# Nanobody mutations against an Acidimicrobiaceae ATPase domain protein

The target is a histidine kinase/HSP90-like ATPase domain-containing protein from an Acidimicrobiaceae bacterium.

Target sequence: MMSPPPTAAVPDEAVVVSVPADPAYFRVLRLTAAVVAGELLDVEAVEDAQIGVEEAASILLDAGPTGRVEAAFWCSNERLCVRLYSETGPVADAADDFRRTILSAVVDSVAIDHDAGATTVEFDKSA

Starting nanobody, numbered sequentially along the chain: EVQLVESGGGLVQPGGSLRLSCAASGRALSDYLVAWFRQAPGQEREFVAGIIARNGKALYADSVRGRFTNSRDNSKNTLYLQMNSLRAEDTAVYYCAAEDSYGGRRSSPLGGFEYWGQGTLVTVSS

Co-folded model of the target and the binder:
């Protein structure tokens, strides 16, 4: 069997934010997305990315987080890239189906992974 | 703070059409992600169609894509679901729901949709 491929690290230039797993703090995540993407994305794409951040954070919240929400934001290849991470329980299939539908409608690609008691949600958005 | 009232449900034959309305009061629907959900007897409530607050982009579950059209009339503060080519499996109570796009929201199994209508019954039967 081939070794697993190396996972890409969050780049050094990423803006990293840690917030409590509480919807009251998700505004920090939305504002950070807007700041990081501001010159790269037009106004409508920034708003789509902010919706994406809210939905991604909600996936983590719905999975029963036991820790903080850790988020990284950077630009690569003319795209805003976002990774959200939290220690959680399992991701519920039914609830995440419509969250994934909304997220996929506003951003370009979505990856959700749950492994070893943690959930990662990643997405990217171009103009 | 937004109140939602559905109407337009009823009995229709397979292949027929119905138009559901969701009248909102209290706040403008343009401030919300708005959606239709449905629940058949003995089943979990499921997403049908939605409209993103900012740009009005319509979203559809795969089971209804091409048959249902979701639209919003901001001047009447009303959400519509046009249902064509109805099938027996479309029989359900249909709910209008709204989620605040920019506010903090409670975690829930349905993703923070805080505001729900009473539901309107659609029966597709010969």
């Amino acid at each position: 069997m081939m070794s697993p491929p190396p996972t890409a690290a969050v780049p050094d230039e990423a803006v990293v934010v840690s917030v409590p797993a509480d919807p009251a703090y998700f505004r920090v995540l939305r504002l950070t997305a807007a700041v990081v993407a501001g010159e790269l994305l037009d106004v409508e794409a920034v708003e789509d990315a902010q919706i994406g951040v809210e939905e991604a954070a909600s996936i983590l919240l719905d999975a029963g987080p036991t820790g903080r929400v850790e988020a990284a934001f950077w630009c690569s290849n003319e795209r805003l890239c976002v990774r959200l991470y939290s220690e959680t329980g399992p991701v519920a299939d039914a609830a995440d189906d419509f969250r994934r539908t909304i997220l996929s409608a506003v951003v370009d690609s979505v990856a959700i992974d749950h492994d070893a008691g943690a959930t990662t949600v990643e997405f990217d958005k171009s103009a | 703070e937004v109140q939602l009232v559905e109407s337009g449900g009823g009995l229709v034959q397979p292949g027929g059409s119905l138009r559901l309305s969701c009248a909102a009061s209290g706040r403008a629907l343009s401030d919300y992600l708005v959606a239709w959900f449905r629940q058949a007897p003995g089943q979990e409530r499921e997403f049908v169609a939605g409209i993103i607050a900012r740009n009005g982009k319509a979203l559809y579950a795969d089971s209804v894509r091409g048959r249902f059209t979701n639209s919003r009339d901001n001047s009447k503060n009303t959400l519509y679901l046009q249902m064509n080519s109805l099938r027996a499996e479309d029989t359900a109570v249909y709910y209008c729901a709204a989620e605040d796009s920019y506010g903090g929201r409670r975690s829930s199994p349905l993703g923070g949709f805080e505001y729900w209508g009473q539901g309107t019954l659609v029966t597709v039967s010969s």

All structures and changes in binding described here are computed predictions, not measurements.

## CDR3 and CDR1 against the target's helices

The first mutant combines Y102F, G104P and P109G in CDR3. The backbone of Y102 hydrogen-bonds to target R30, while G104 and P109 only graze target P23 and A95, respectively. The modelled interface improves, and this mutant becomes the running best.

In a shifted pose, F102 keeps the backbone bond and P104 has no steady contact. G109 replaces binder G111 in bonding to target R99, and binder S108 bonds to target D62, though CDR2 loses some contacts. Removing proline frees a backbone NH and may let the loop settle, but no mutation is isolated.

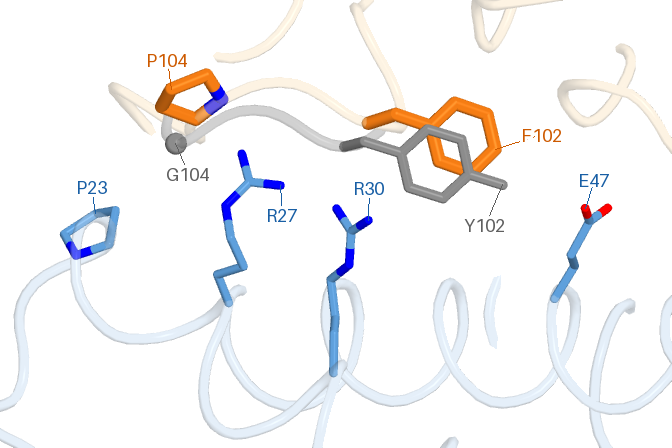
Y102F and G104P near target P23, R27, R30 and E47, with old side chains gray, new ones orange and target residues blue. The close-ups each come from a single predicted structure, whose polar contacts are dashed; some don't hold up in repeat predictions, and the text doesn't count them.

Next come R54L, S101L and F113W. In CDR2, R54 forms a salt bridge with target E47; in CDR3, S101 brushes target R30 and F113 rests on target F98. The modelled interface deteriorates. L101 and binder F102 gain packing around target I51, and W113 stays on F98, but L54 can only lean on E47. The lost charge pair may outweigh the added packing.

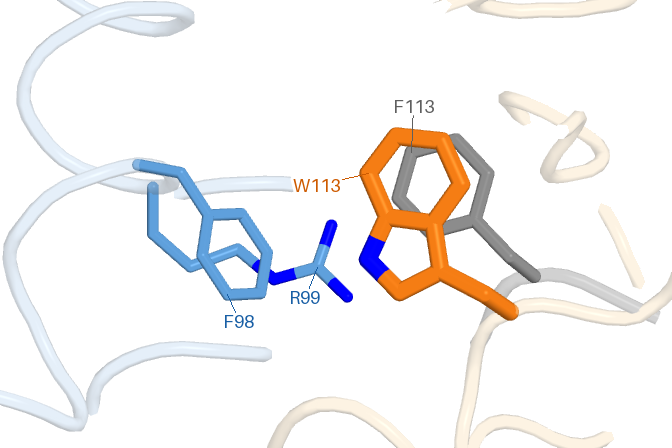
F113W beside target F98 and R99.

Another mutant pairs S101L and F113W with L33I, at a CDR1 position that lies against target I102. This time the modelled interface improves, and all three mutations enter the running best.

I33 stays on target I102, W113 on F98, and L101 reaches I51. Binder F102 gains packing on target R30 and Q50, while CDR3 gives up hydrogen bonds to target S58, D62 and R99. Better nonpolar contact plausibly compensates. The contrast with the previous mutant could reflect keeping R54, gaining I33, or both.

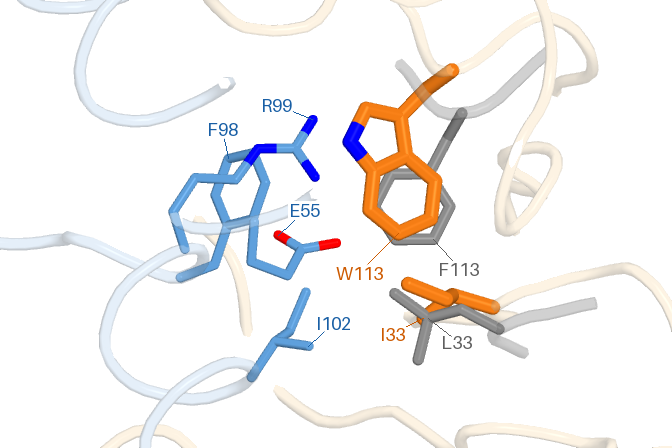
F113W and L33I among target E55, F98, R99 and I102.

## CDR2, CDR3 and the target's acidic residues

K57L, G103I and R106L put aliphatic side chains into CDR2 and CDR3. K57 pairs with target D48, and G103 skims target E54. R106 packs against target P23, pairs with E55 and hydrogen-bonds to S58. The modelled interface deteriorates sharply. No reliable pose emerges, so new contacts cannot be read, but removing positive partners from an acidic surface is a likely cause.

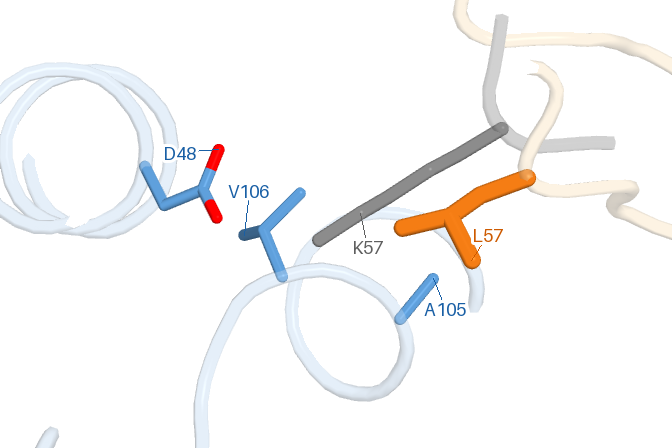
K57L with target D48, A105 and V106.

In the mutant with N55L, L59Y and F102L, the original N55 hydrogen-bonds to target D48, L59 covers target T101 and I102, and F102 spreads across target R30, Q50, I51 and E54. The result is a large deterioration of the modelled interface.

L55 meets target E44 instead of D48, Y59 keeps the old contacts, and L102 no longer reaches E54. Binder I33 and L110 also leave target I102 and F98, suggesting a poorer fit across the nonpolar patch.

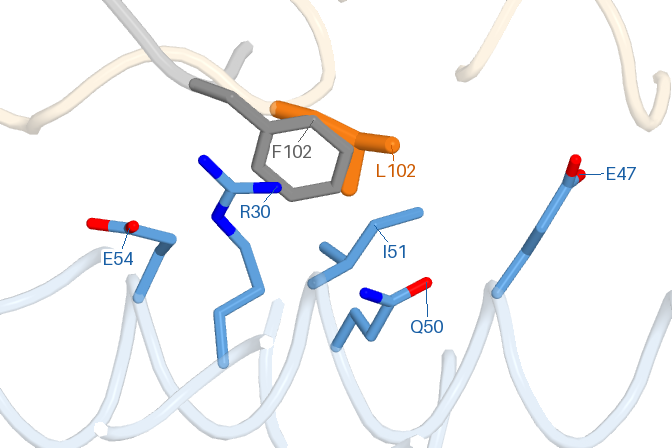
F102L among target R30, E47, Q50, I51 and E54.

R54I, G109P and L110V alter the residue paired with target E47, the glycine whose backbone now bonds to target D62, and a leucine lying on target F98. The modelled interface deteriorates greatly. I54 hardly reaches E47, and neither P109 nor V110 holds a steady contact. Proline cannot donate a backbone hydrogen bond, and valine is probably too short to reach F98.

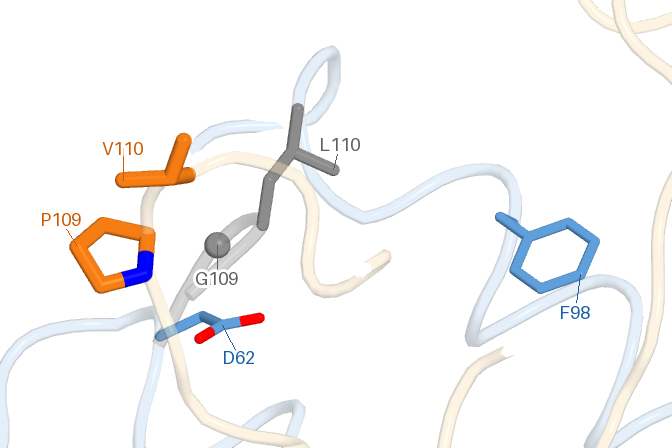
G109P and L110V with target D62 and F98.

## CDR1 and the patch at target F98 and I102

A28T, I33L and A53G change two alanines without steady target contacts and restore the original leucine against target I102. Here the modelled interface deteriorates. L33 still meets I102, and T28 and G53 make no lasting contact. Binder G109 loses its bond to target D62 while P104 and R105 gain contacts, so the contacts offer no clear explanation.

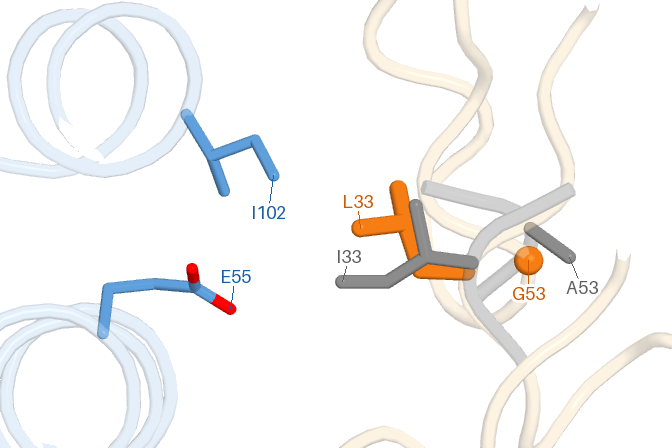
I33L and A53G near target E55 and I102.

R54L, E99R and W113F are tried together. R54 pairs with target E47 and W113 sits on target F98. Binder E99 pairs with target R99 but lies near the like-charged target E55. A steep deterioration of the modelled interface follows.

The new arginine merely swaps the attraction and repulsion, pairing with E55 while approaching target R99. F113 stays on F98, but L54 scarcely meets E47, and binder L59 and L110 lose target I102 and F98, respectively. These losses probably add up.

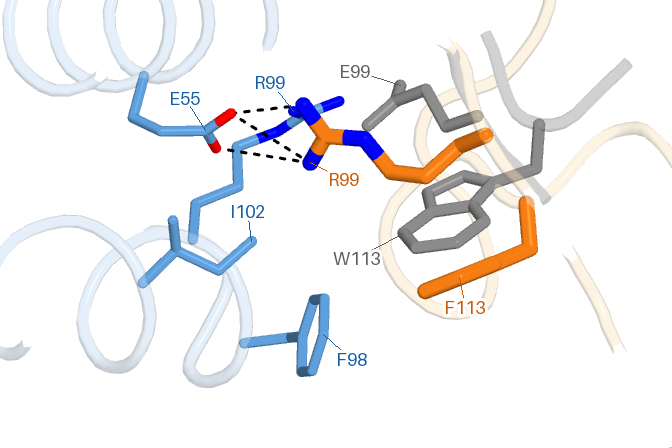
E99R and W113F with target E55, F98, R99 and I102.

## CDR3 around target I51

L101M, F102D and R106M change the two residues lying on target I51 and the arginine that engages target P23, E55 and S58. The modelled interface deteriorates markedly. M101 retains I51, but D102 only grazes target R30, M106 only grazes P23, and binder N55 loses target D48. Aspartate likely suits this partly nonpolar, partly acidic site poorly, and methionine cannot replace a salt bridge.

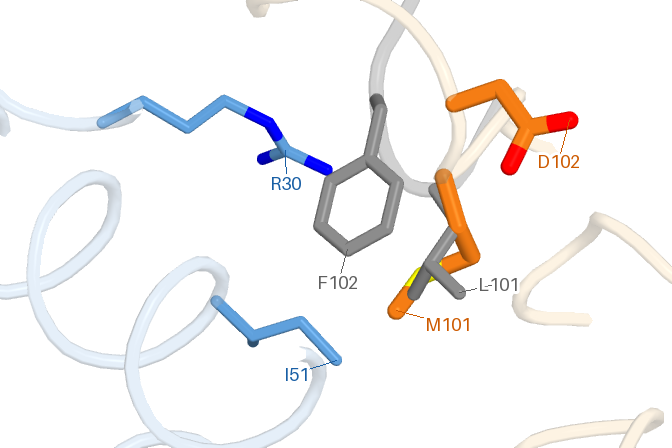
F102D and L101M near target R30 and I51, with the old binder laid onto the new pose.

K57L, F102N and R106V replace the partners of target D48 and E55, along with the ring over target I51. Again the modelled interface deteriorates by a wide margin. L57 rests on target A105, N102 keeps just a backbone bond to target R30, and V106 brushes target P23. Binder R54 picks up D48 as N55 lets go, apparently too little to offset the lost ring and charges.

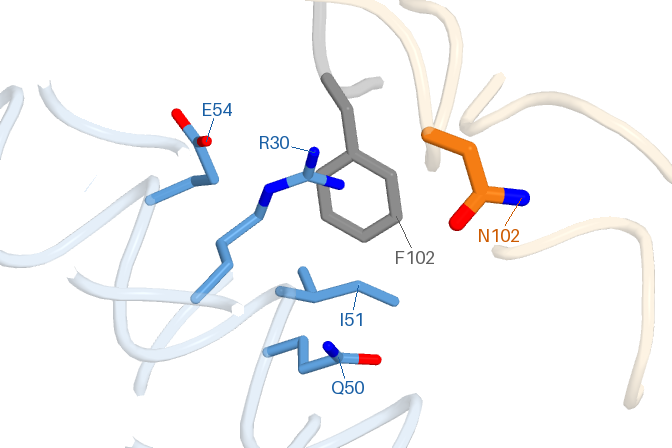
F102N facing target R30, Q50, I51 and E54.

L101S, F102L and W113F shrink the two side chains on target I51 and the one on target F98. With these, the modelled interface deteriorates. S101 still meets I51 and F113 still meets F98, while L102 packs against target Q50 and I51 but no longer R30 or E54. Smaller side chains probably bury less of the same surface.

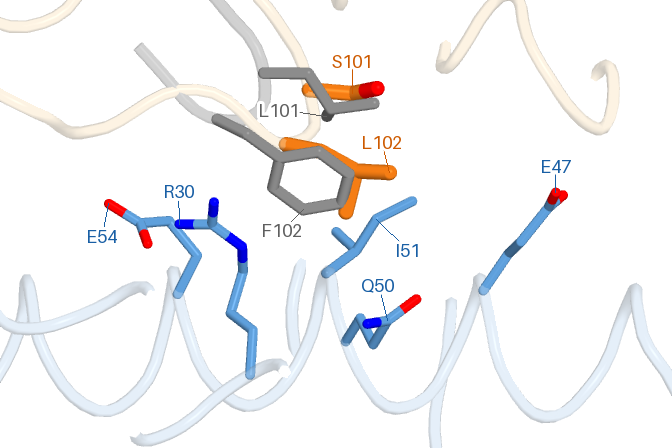
F102L and L101S among target R30, E47, Q50, I51 and E54.

## Contacts across the three loops

I33N, R54I and G109P act on the contacts with target I102, E47 and D62, respectively. The modelled interface deteriorates severely, and no dependable pose is found. The likely cost is shared among a polar group at a nonpolar site, a missing charge and a missing backbone NH.

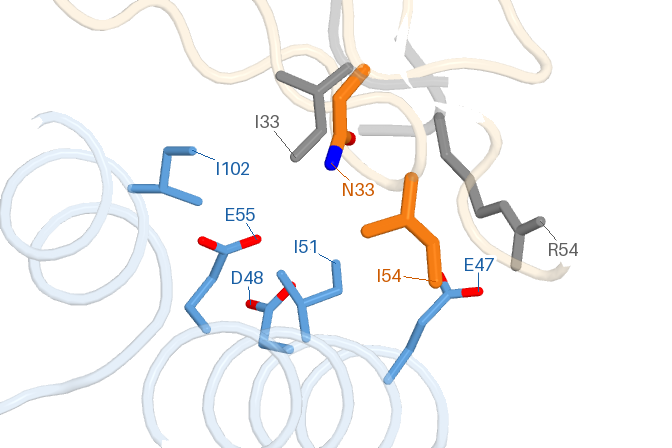
R54I and I33N with target E47, D48, I51, E55 and I102, the mutant laid onto the earlier design's pose.

With I33S, F102P and P104A, the residues replaced are the isoleucine on target I102, the ring over target I51 and a proline that skims target P23. The deterioration in the modelled interface is large. The nanobody sits differently: S33 meets target F98, P102 moves to target P23, F26, S58 and L61, and A104 has no steady contact. The original pose may depend on the hydrophobic side chains removed.

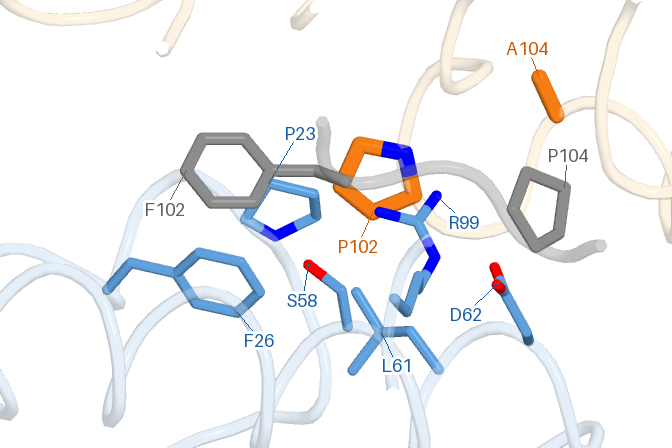
F102P and P104A with target P23, F26, S58, L61, D62 and R99, the old binder laid onto the new pose.

Next are I52Y, K57R and F102S. In CDR2, I52 lightly touches target I51, I102 and V106, and K57 pairs with target D48; F102 covers target I51 and its neighbours. The modelled interface deteriorates strongly.

In a shifted pose, Y52 meets I51 and bonds to target E55, while R57 keeps D48 and adds I51 and the backbone of target A105. However, S102 only brushes target R27, and binder I33 and L101 lose their packing. The CDR2 gains seem unable to replace this hydrophobic contact.

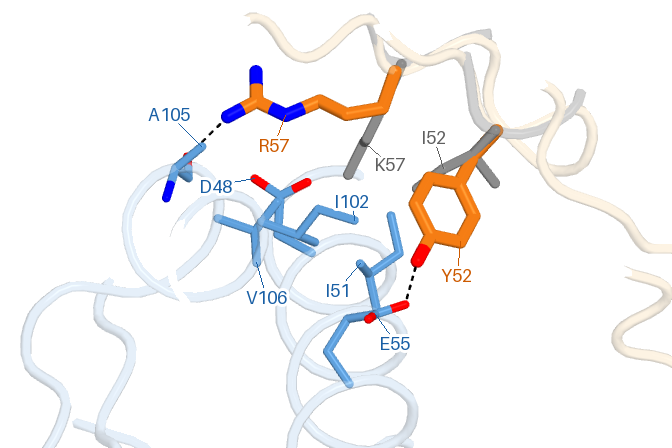
K57R and I52Y with target D48, I51, E55, I102, A105 and V106, the old binder laid onto the new pose.

G103A, S107G and G109L all fall in CDR3. G103 grazes target E54, S107 grazes target P23, L61 and R99, and G109 bonds to target D62. The modelled interface deteriorates substantially. The pose shifts, A103 and G107 remain marginal, and L109 takes over target F98 from binder L110, while binder E99 loses its salt bridge. The loop may need glycine's flexibility at 109, which would also fit the proline results.

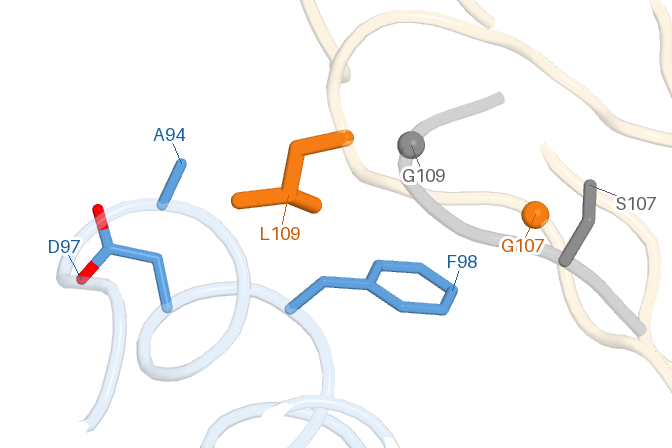
G109L and S107G near target A94, D97 and F98, with the old binder laid onto the new pose.

R54K, N55D and F102K change the partners of target E47 and D48 and the ring over target I51. The modelled interface deteriorates. K54 pairs with both acids and K102 with E47, but D55 has no steady contact and binder K57 loses D48. Aspartate is probably repelled here, and the new salt bridges apparently do not make up for the ring's packing.

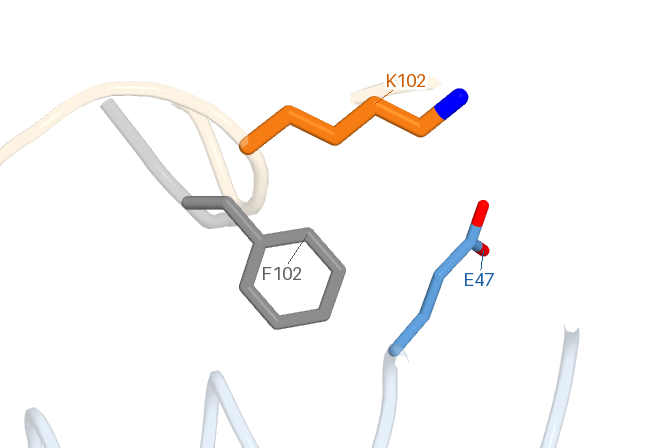
F102K beside target E47, with the old binder laid onto the new pose.

## What this target wants from a binder

The best design overall is the third mutant, carrying L33I, S101L, Y102F, G104P, P109G and F113W. Its modelled interface improves greatly on the start, although it is predicted with only moderate confidence.

Final sequence: EVQLVESGGGLVQPGGSLRLSCAASGRALSDYIVAWFRQAPGQEREFVAGIIARNGKALYADSVRGRFTNSRDNSKNTLYLQMNSLRAEDTAVYYCAAEDLFGPRRSSGLGGWEYWGQGTLVTVSS

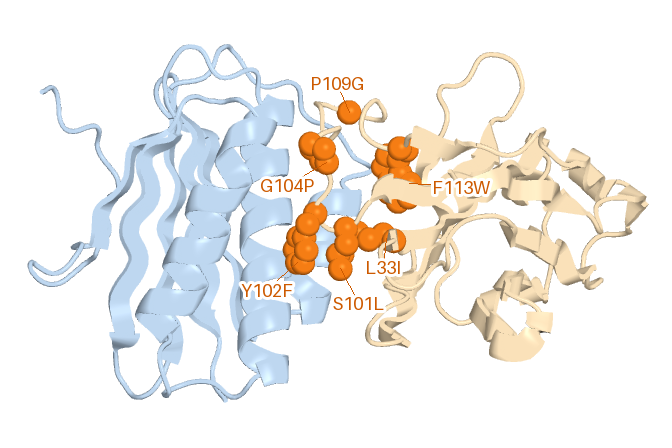
The final complex, with the target pale blue, the binder pale orange and side chains that differ from the start as orange spheres.

Every mutant changes several residues, so preferences at single positions are inferences. The predictions favor broad hydrophobic cover of two patches. Binder L101 and F102 cover target I51, with the ring extending to R30, Q50 and E54. Binder F47, L110 and W113 lie on target F98, while I33 and L59 lie on neighbouring target I102.

At the acidic residues, the predictions favor positive charges and hydrogen-bond donors: binder R54 for target E47, N55 and K57 for D48, and R106 for E55 and S58. They also favor glycine at binder position 109, whose backbone bonds to target D62.

They disfavor aliphatic replacements for those positive residues, small or polar side chains at binder 33 and 102, and proline or leucine at 109. New contacts elsewhere are not predicted to be enough when they come at the expense of these.